# Review of an antibody Fv designed against a DUF6465 family protein

A strand-borne tyrosine, grouped with a phenylalanine and a valine, was the most distinctive residue of this site on the DUF6465 family protein from Anaerostipes. All structures and binding outcomes described here were predicted by computation, and none was measured.

Target sequence: YKEKISSGKYFHNVLCLSEAKGMDINMKIYTEVQFQSHNVLVADVEKTVKEDIKSKGVKLNSLSSLEIYYQPENLSVFYVAKAKDGTSISNDEPLSIE

Starting Fv: VH: QVQLVQSGAEVKKPGSSVKVSCKASGGSIKFQAISWVRQAPGQGLEWMGWIFLILDKTNYAQKFQGRVIITADESSNTAYMELNSLKSEDTAVYYCAKTSLYIITPSGGLESGYFSIWGQGTMVTVSS VL: DIVLTQTPLSLPVSLGDQASISCRSSQSLVSSYGGTALHWYLQKPGQSPKLLIYKASNRFSGVPDRFSGSGSGTDFTLKISRVEAEDLGVYFCSQSLADSPITFGAGTKLELK

Backbone model:
């Protein structure tokens, strides 16, 4: 089985799991989308979406899921949030990340 | 900034079907709720239904259930309304419109859904 | 269905007049999500409708400030402070309360005397 898997990923993943286990509890993760000359933190995209949801009078703790669609070519964000009662909330205009 | 351009006028016989197109520009139709509204000559406005492609959801007014099919195609950025079993009373101008403020109830209702951008309209005439 | 009753059905005016158009709903249009689910449109001859006022009192982008909307619950008013020739046409109110299908009033024709 190992001979058919040319992935150093298997050995790399095992080593990363044993080294990172203790750090994952305290580790802060930054995810940045880099597109052309525009670098955007995923946390900033998420913050922008949460602010839009709150501006509509929707409490974040009423939500069961949030799907975010970031379009880096336009620096635009769309979302679909689903509330626990089955209501869907989305934006009617693109949100700008600029 | 979204713009909606509809297909041209059509003349149809009773019992046939019509399919009207509504092409969006200035934004992706995937993220737009598109409604269809009709207006018979000299009459008021009548909402027919909407599609919201990102939710994979449609909703039809009860009057049109079973006769109307609203679809959208992301790749062509176009929404469609097909009305089957046409009658002379279906003679009207058919509009597509961007529906704003997307709060959608479990029953498929649109809270505070207003029509911010309208297509130019498509005249459909049903006559023998 | 929620019935919207517009009065008057025809409103003759002179240019420069103030105009007032009423829309009454068969039930309250107060939204569970805040605001009021009543909207106003103008349809000029040979044109598609255009949004004027959304959620009772908010002017849509590019709408002149001579247009104002007011009201709450079941009674709503659209006012034009000084009628211009470009304001002539048919005005519709519409409601979009979440538990009901979207409906329109029958329209009010604003026309010259």
């Amino acid at each position: 089985y190992k001979e058919k898997i040319s992935s150093g990923k298997y050995f790399h993943n095992v080593l990363c799991l044993s080294e990172a286990k203790g750090m994952d509890i305290n580790m802060k993760i930054y995810t940045e989308v880099q597109f052309q000359s525009h670098n955007v933190l995923v946390a900033d995209v998420e913050k922008t979406v949460k602010e839009d949801i709150k501006s509509k009078g929707v409490k974040l703790n009423s939500l069961s899921s949030l799907e975010i669609y970031y379009q880096p070519e336009n620096l635009s964000v769309f979302y679909v949030a689903k509330a626990k009662d089955g209501t869907s909330i989305s934006n009617d205009e693109p949100l700008s990340i600029e | 900034q979204v713009q909606l351009v509809q297909s041209g006028a059509e003349v149809k016989k009773p019992g046939s079907s019509v399919k009207v197109s509504c092409k969006a520009s200035g934004g992706s139709i995937k993220f737009q709720a598109i409604s269809w509204v009709r207006q018979a000559p000299g009459q008021g406005l009548e909402w027919m239904g909407w599609i919201f492609l990102i939710l994979d959801k449609t909703n039809y007014a009860q009057k049109f259930q079973g006769r109307v099919i609203i679809t959208a195609d992301e790749s062509s950025n176009t929404a469609y309304m097909e009305l089957n079993s046409l009658k002379s009373e279906d003679t009207a101008v058919y509009y597509c419109a961007k529906t704003s403020l997307y709060i959608i109830t479990p029953s498929g209702g649109l809270e505070s859904g207003y029509f911010s951008i309208w297509g130019q309209g498509t005249m459909v005439t049903v006559s023998s | 269905d929620i019935v919207l009753t517009q009065t008057p059905l025809s409103l003759p005016v002179s240019l420069g007049d103030q105009a007032s158009i009423s829309c009454r709903s068969s039930q309250s249009l107060v939204s569970s999500y805040g605001g009021t689910a009543l909207h106003w449109y103008l349809q000029k001859p040979g044109q598609s409708p255009k949004l004027l006022i959304y959620k009772a009192s908010n002017r849509f982008s590019g709408v002149p400030d001579r247009f104002s909307g007011s009201g709450s619950g079941t009674d709503f008013t659209l006012k034009i402070s000084r009628v211009e020739a470009e304001d002539l046409g048919v005005y519709f109110c519409s409601q979009s309360l979440a538990d009901s299908p979207i409906t329109f009033g029958a329209g009010t024709k604003l026309e010259l005397k």

Numbering is sequential along each chain. At the start, heavy-chain Phe31 in CDR-H1 and Ile54 and Leu55 in CDR-H2 covered the patch formed by target Tyr69, Phe78 and Val80. CDR-H3 ran along target Gly86 to Glu93, where heavy-chain Lys98 formed a salt bridge with the glutamate. No light-chain residue figured in the interface. Each step was compared with the parent sequence, meaning the best design up to that point.

## 1. Leu55Met

Heavy-chain Leu55, which rested on target Val80, became methionine. Predicted affinity was essentially unchanged, and the parent sequence was kept. Methionine also reached target Ser88, Ile89 and Ser90, but its flexibility may have offset the added contact.

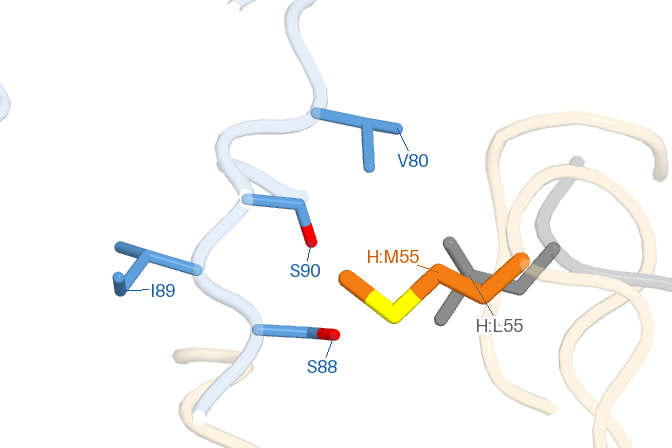
Heavy-chain Leu55Met, with the old side chain in gray, the new one in orange, and target Val80, Ser88, Ile89 and Ser90 in blue. Dashes in these pictures mark polar contacts in a single prediction; the text follows the consensus of the predictions, so the two can differ.

## 2. Ser100Pro, Tyr102Arg and Ile104Leu

Heavy-chain Ser100 had grazed target Asp92. Heavy-chain Tyr102 and Ile104 had paired backbones with target Ser90 and Ser88, the tyrosine also lying against Ser90, Asn91 and Asp92. The three substitutions were predicted to weaken binding and were dropped. The Fv could not be placed reliably, perhaps because the pairing was disturbed.

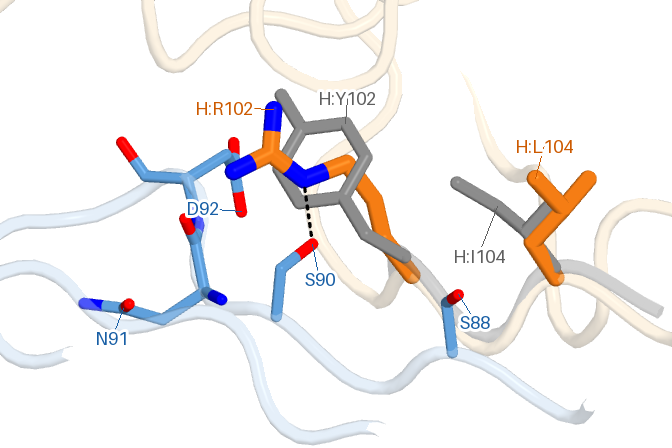
Heavy-chain Tyr102Arg and Ile104Leu beside target Ser88, Ser90, Asn91 and Asp92.

## 3. Thr105Pro

Proline replaced heavy-chain Thr105, which had no lasting contact with the target. Predicted affinity was far lower, so threonine stayed. No dependable binding mode emerged. Lost side-chain contacts could not explain this, but proline may have distorted the backbone beside the paired heavy-chain Ile104.

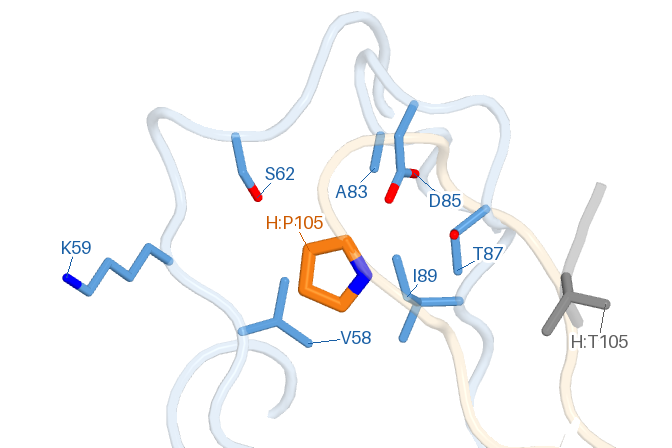
Heavy-chain Thr105Pro laid onto the parent's pose, near target Val58, Thr87 and Ile89.

## 4. Ile54Leu, Thr105Phe and Tyr114Arg

Of these heavy-chain residues, only Ile54 had steadily touched the target, at Tyr69 and Val80. The combination was predicted to weaken binding greatly and was discarded. The complex became uncertain, and no single substitution could be blamed.

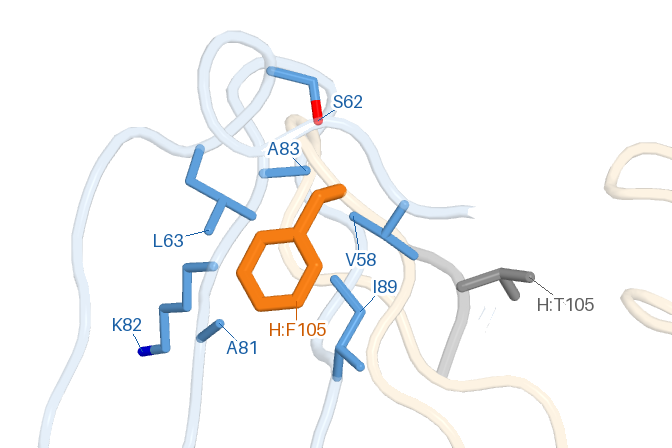
Heavy-chain Thr105Phe superimposed on the parent's pose, near target Val58, Leu63 and Ile89.

## 5. Ile104Pro, Pro106Gly and Tyr114Arg

Heavy-chain Ile104 had paired with target Ser88, heavy-chain Pro106 had leaned on target Gly86, and heavy-chain Tyr114 had lacked a steady partner. Predicted affinity was lower with these substitutions, and the parent sequence stood. The Fv's position was unresolved. Proline lacks an amide hydrogen and glycine loosens a loop, so either might have undermined the pairing.

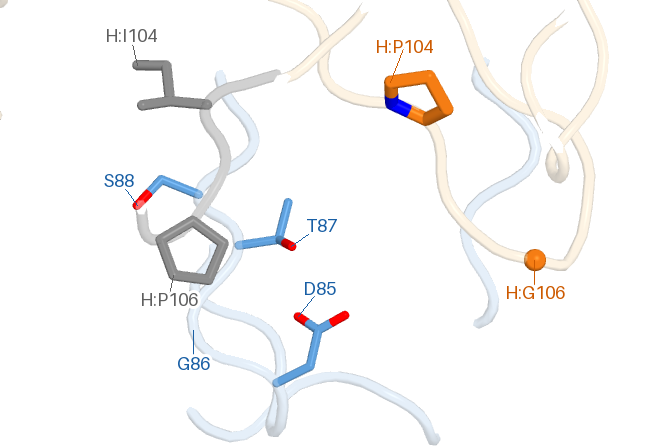
Heavy-chain Ile104Pro and Pro106Gly laid onto the parent's pose, along target Asp85 to Ser88.

## 6. Phe31Leu and Ser100Asn

Heavy-chain Phe31 had sat against target Tyr69 and Phe78, while heavy-chain Ser100 had brushed target Asp92. Predicted affinity fell sharply, and neither substitution was kept. No trustworthy complex resulted. Losing the aromatic ring was a plausible cause, although this step did not separate the changes.

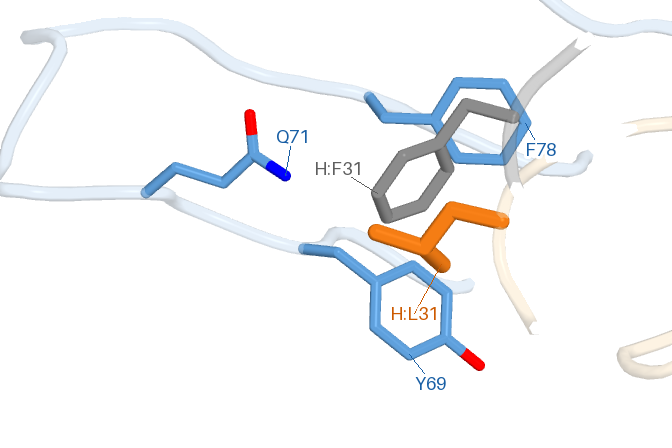
Heavy-chain Phe31Leu with target Tyr69, Gln71 and Phe78.

## 7. Phe52Trp, Ser100Pro and Pro106Phe

Heavy-chain Phe52 and Pro106 had contacted target Ser90 and Gly86 respectively, with heavy-chain Ser100 just reaching target Asp92. The variant had far lower predicted affinity and was set aside. Its docking was uncertain, possibly because of the bulkier rings or the relocation of proline within CDR-H3.

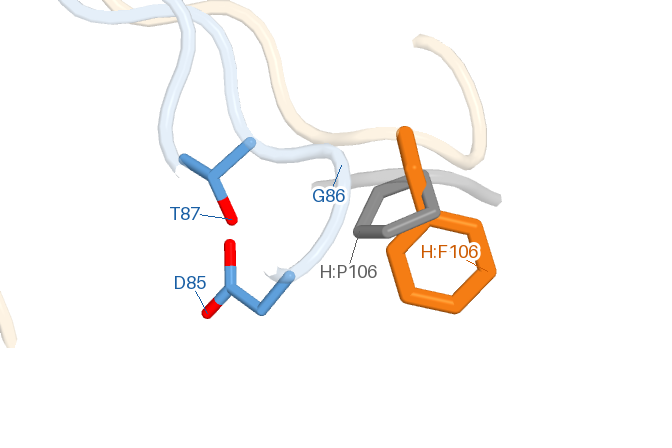
Heavy-chain Pro106Phe near target Asp85, Gly86 and Thr87.

## 8. Phe31Trp

Tryptophan replaced heavy-chain Phe31, the partner of target Tyr69 and Phe78. Predicted affinity stayed about level, and phenylalanine was retained. Tryptophan met the same target rings, though heavy-chain Ile54 lost its contact with target Tyr69. A larger aromatic apparently fitted without net benefit.

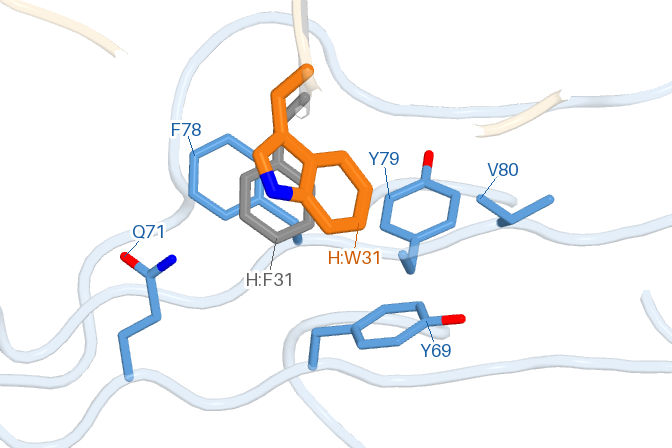
Heavy-chain Phe31Trp with target Tyr69, Gln71, Phe78 and Val80.

## 9. Phe31Met

Heavy-chain Phe31, lying on target Tyr69 and Phe78, became methionine. This was predicted to weaken binding severely and was not adopted. The Fv had no reliable placement, suggesting that a flexible hydrophobic chain could not stand in for a flat ring.

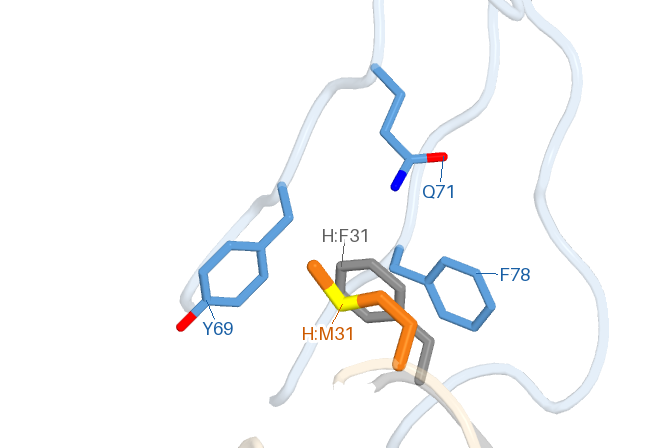
Heavy-chain Phe31Met beside target Tyr69, Gln71 and Phe78.

## 10. Leu101His and Ile104Val

The backbones of heavy-chain Leu101 and Ile104 had hydrogen-bonded to target Asp92 and Ser88 respectively. Together the substitutions were predicted to strengthen binding, and both entered the parent sequence. Histidine hydrogen-bonded to target Ser90 and nestled against Ser90, Asn91 and Asp92, while valine preserved the backbone pairing. A polar ring plausibly suited this polar stretch, although its contribution was not isolated.

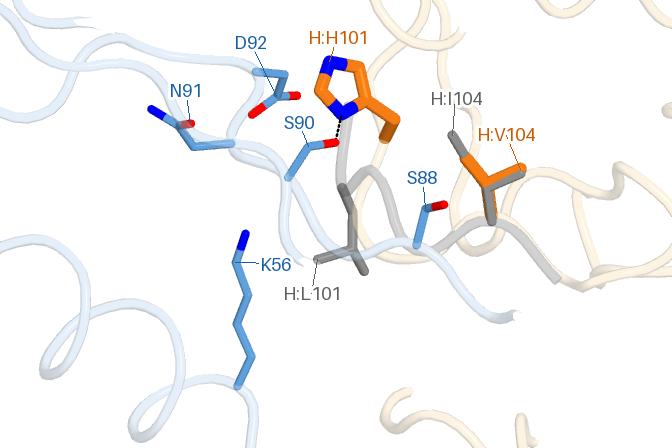
Heavy-chain Leu101His and Ile104Val with target Lys56, Ser88, Ser90, Asn91 and Asp92.

## 11. Phe31Ser and Gln32Tyr

Heavy-chain Phe31 had covered target Tyr69 and Phe78, and its neighbor Gln32 had lightly touched target Phe78 and Asp92. Predicted affinity was much lower, so the pair was rejected. The binding mode was undefined, probably reflecting the missing ring at position 31, which a tyrosine next door did not make up for.

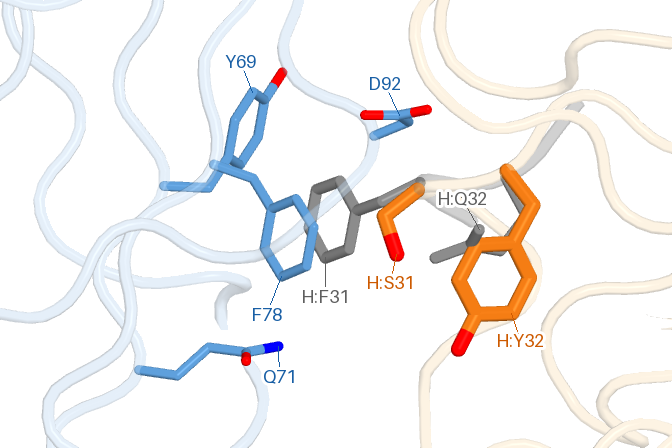
Heavy-chain Phe31Ser and Gln32Tyr overlaid on the parent's pose, with target Tyr69, Phe78 and Asp92.

## 12. Phe31Leu

Leucine replaced heavy-chain Phe31 opposite target Tyr69 and Phe78, this time alone. The change was predicted to weaken binding greatly, and phenylalanine stayed. The complex was again poorly determined. With the methionine and tryptophan results, this implied that the target's rings favored an aromatic partner over a merely hydrophobic one.

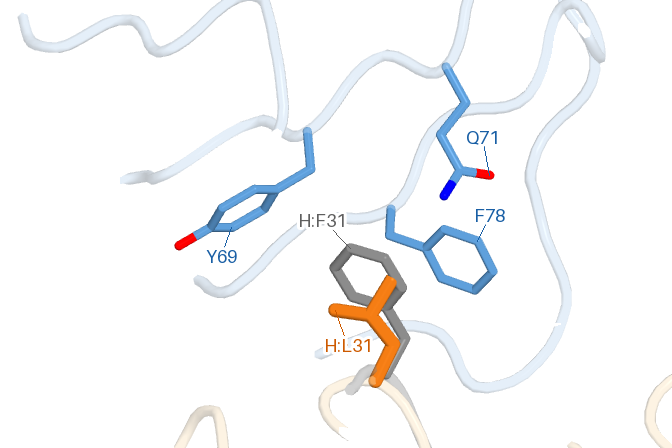
Heavy-chain Phe31Leu laid onto the parent's pose, with target Tyr69, Gln71 and Phe78.

## 13. Tyr102Ser

Heavy-chain Tyr102, which now leaned on target Lys56, became serine. Predicted affinity was higher, and serine was carried forward. Its backbone hydrogen-bonded with that of target Ser90. Tyrosine had made this bond in the starting design, so the smaller side chain may have let the altered loop settle back against the strand.

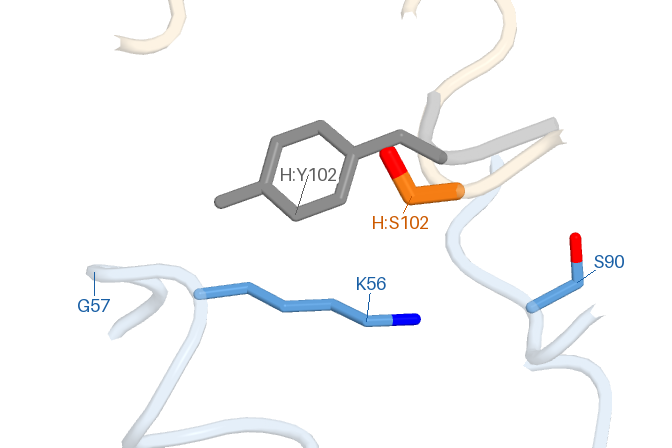
Heavy-chain Tyr102Ser near target Lys56, Gly57 and Ser90.

## 14. Phe52Gly, Ile54Val and Lys57Thr

Heavy-chain Phe52 by now only skimmed target Ser90, heavy-chain Ile54 lay on target Tyr69 and Val80, and heavy-chain Lys57 had no stable contact. The substitutions were predicted to strengthen binding, and all three joined the parent sequence.

Valine kept the hydrophobic contacts, while glycine and threonine made no steady ones. Heavy-chain His101 traded its side-chain contacts with target Ser90 for a backbone hydrogen bond, and both it and the heavy-chain Ser102 backbone gained hydrogen bonds to target Asp92. Heavy-chain Leu55 lost contact with target Ser88. Removing the ring may have given CDR-H3 room to reseat, but the credit belonged to the set.

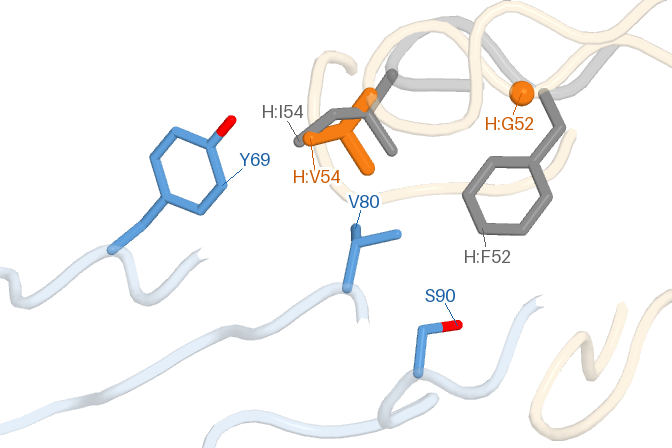
Heavy-chain Ile54Val and Phe52Gly with target Tyr69, Val80 and Ser90.

## 15. Val54Pro, Leu55Phe and Ser102Asn

Heavy-chain Val54 had contacted target Tyr69 and Val80, sharing the latter with heavy-chain Leu55. Heavy-chain Ser102 had hydrogen-bonded to target Lys56, Ser90 and Asp92. Predicted affinity dropped steeply, leaving the parent sequence in place. Phenylalanine and asparagine kept their predecessors' partners, and heavy-chain His101 gained packing against target Asp92, but proline scarcely reached the hydrophobic patch. That loosening was one possible cause.

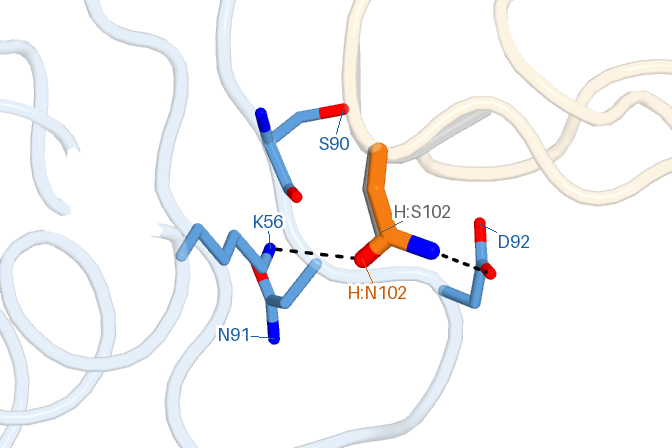
Heavy-chain Ser102Asn with target Lys56, Ser90, Asn91 and Asp92.

## 16. Gly52Phe and His101Ala

Heavy-chain Gly52 had made no persistent contact, whereas heavy-chain His101 had hydrogen-bonded to target Ser90 and Asp92. The pair was predicted to weaken binding and was not kept. Both new residues made only glancing contact, and the heavy-chain Ser102 backbone lost its bond to target Asp92. A thinner network around that aspartate may have outweighed contacts gained at target Ser88 and Ser90, with either substitution potentially responsible.

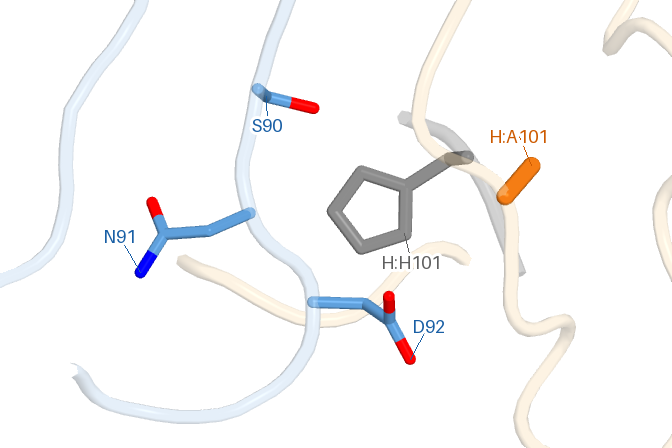
Heavy-chain His101Ala beside target Ser90, Asn91 and Asp92.

## 17. Phe31Ala and Ser100Gln

Heavy-chain Phe31 had pressed against target Tyr69 and Phe78, with heavy-chain Ser100 at the fringe of target Asp92. The variant's predicted affinity was far lower, and it was discarded. No credible arrangement emerged, consistent with every other removal of the aromatic ring at position 31.

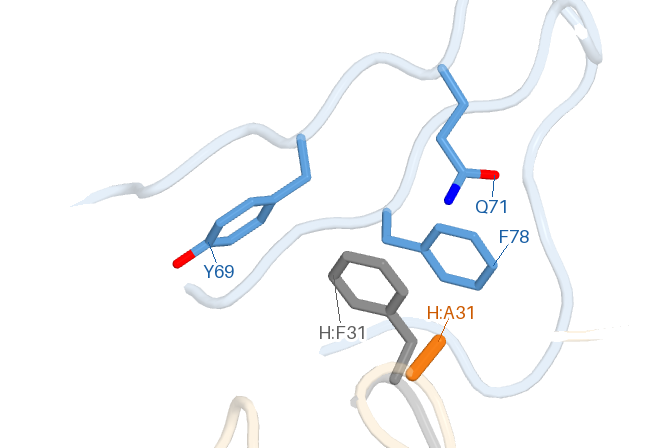
Heavy-chain Phe31Ala superimposed on the parent's pose, with target Tyr69, Gln71 and Phe78.

## 18. His101Met, Ser102Tyr and Val104Ile

Heavy-chain His101 and Ser102 had hydrogen-bonded to target Ser90 and Asp92, the serine also to target Lys56, and heavy-chain Val104 had paired with target Ser88. These substitutions were predicted to weaken binding greatly and were dropped. Isoleucine kept its pairing, but methionine made only faint contacts and tyrosine merely rested on target Lys56. The lost hydrogen bonds were the likeliest explanation.

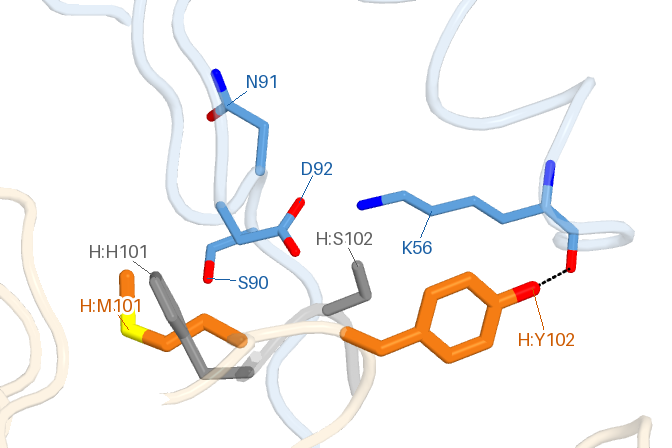
Heavy-chain Ser102Tyr and His101Met with target Lys56, Ser90, Asn91 and Asp92.

## The final design and what the target wanted

The best design came from step 14 and carried heavy-chain Phe52Gly, Ile54Val, Lys57Thr, Leu101His, Tyr102Ser and Ile104Val. Its predicted affinity was far higher than that of the starting Fv, and its interface was modelled with confidence.

Final Fv: VH: QVQLVQSGAEVKKPGSSVKVSCKASGGSIKFQAISWVRQAPGQGLEWMGWIGLVLDTTNYAQKFQGRVIITADESSNTAYMELNSLKSEDTAVYYCAKTSHSIVTPSGGLESGYFSIWGQGTMVTVSS VL: DIVLTQTPLSLPVSLGDQASISCRSSQSLVSSYGGTALHWYLQKPGQSPKLLIYKASNRFSGVPDRFSGSGSGTDFTLKISRVEAEDLGVYFCSQSLADSPITFGAGTKLELK

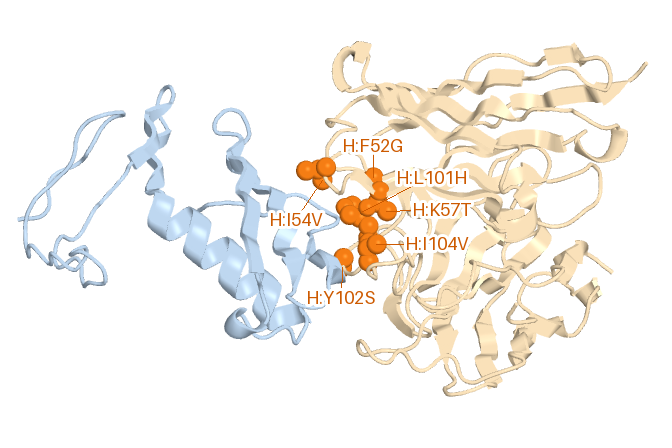
The final complex, with the target in pale blue, the Fv in pale orange and side chains that differ from the start as orange spheres.

Over target Tyr69, Phe78 and Val80, the predictions favored an aromatic ring at heavy-chain position 31, supported by aliphatic side chains such as valine at 54 and leucine or methionine at 55. Glycine at heavy-chain position 52 was favored only as part of a combination.

Along target Ser88 to Asp92, they favored CDR-H3 backbone pairing, with hydrogen-bonding histidine at 101, small polar serine at 102 and a beta-branched residue at 104. Heavy-chain Lys98 and Pro106 flanked this stretch, meeting target Glu93 and Gly86, though neither was tested alone.

The clearest things to avoid were a nonaromatic residue at heavy-chain position 31, proline at 105 and a return to tyrosine at 102. New prolines at heavy-chain positions 54, 100 and 104 also accompanied lower predicted affinity, but always alongside other substitutions.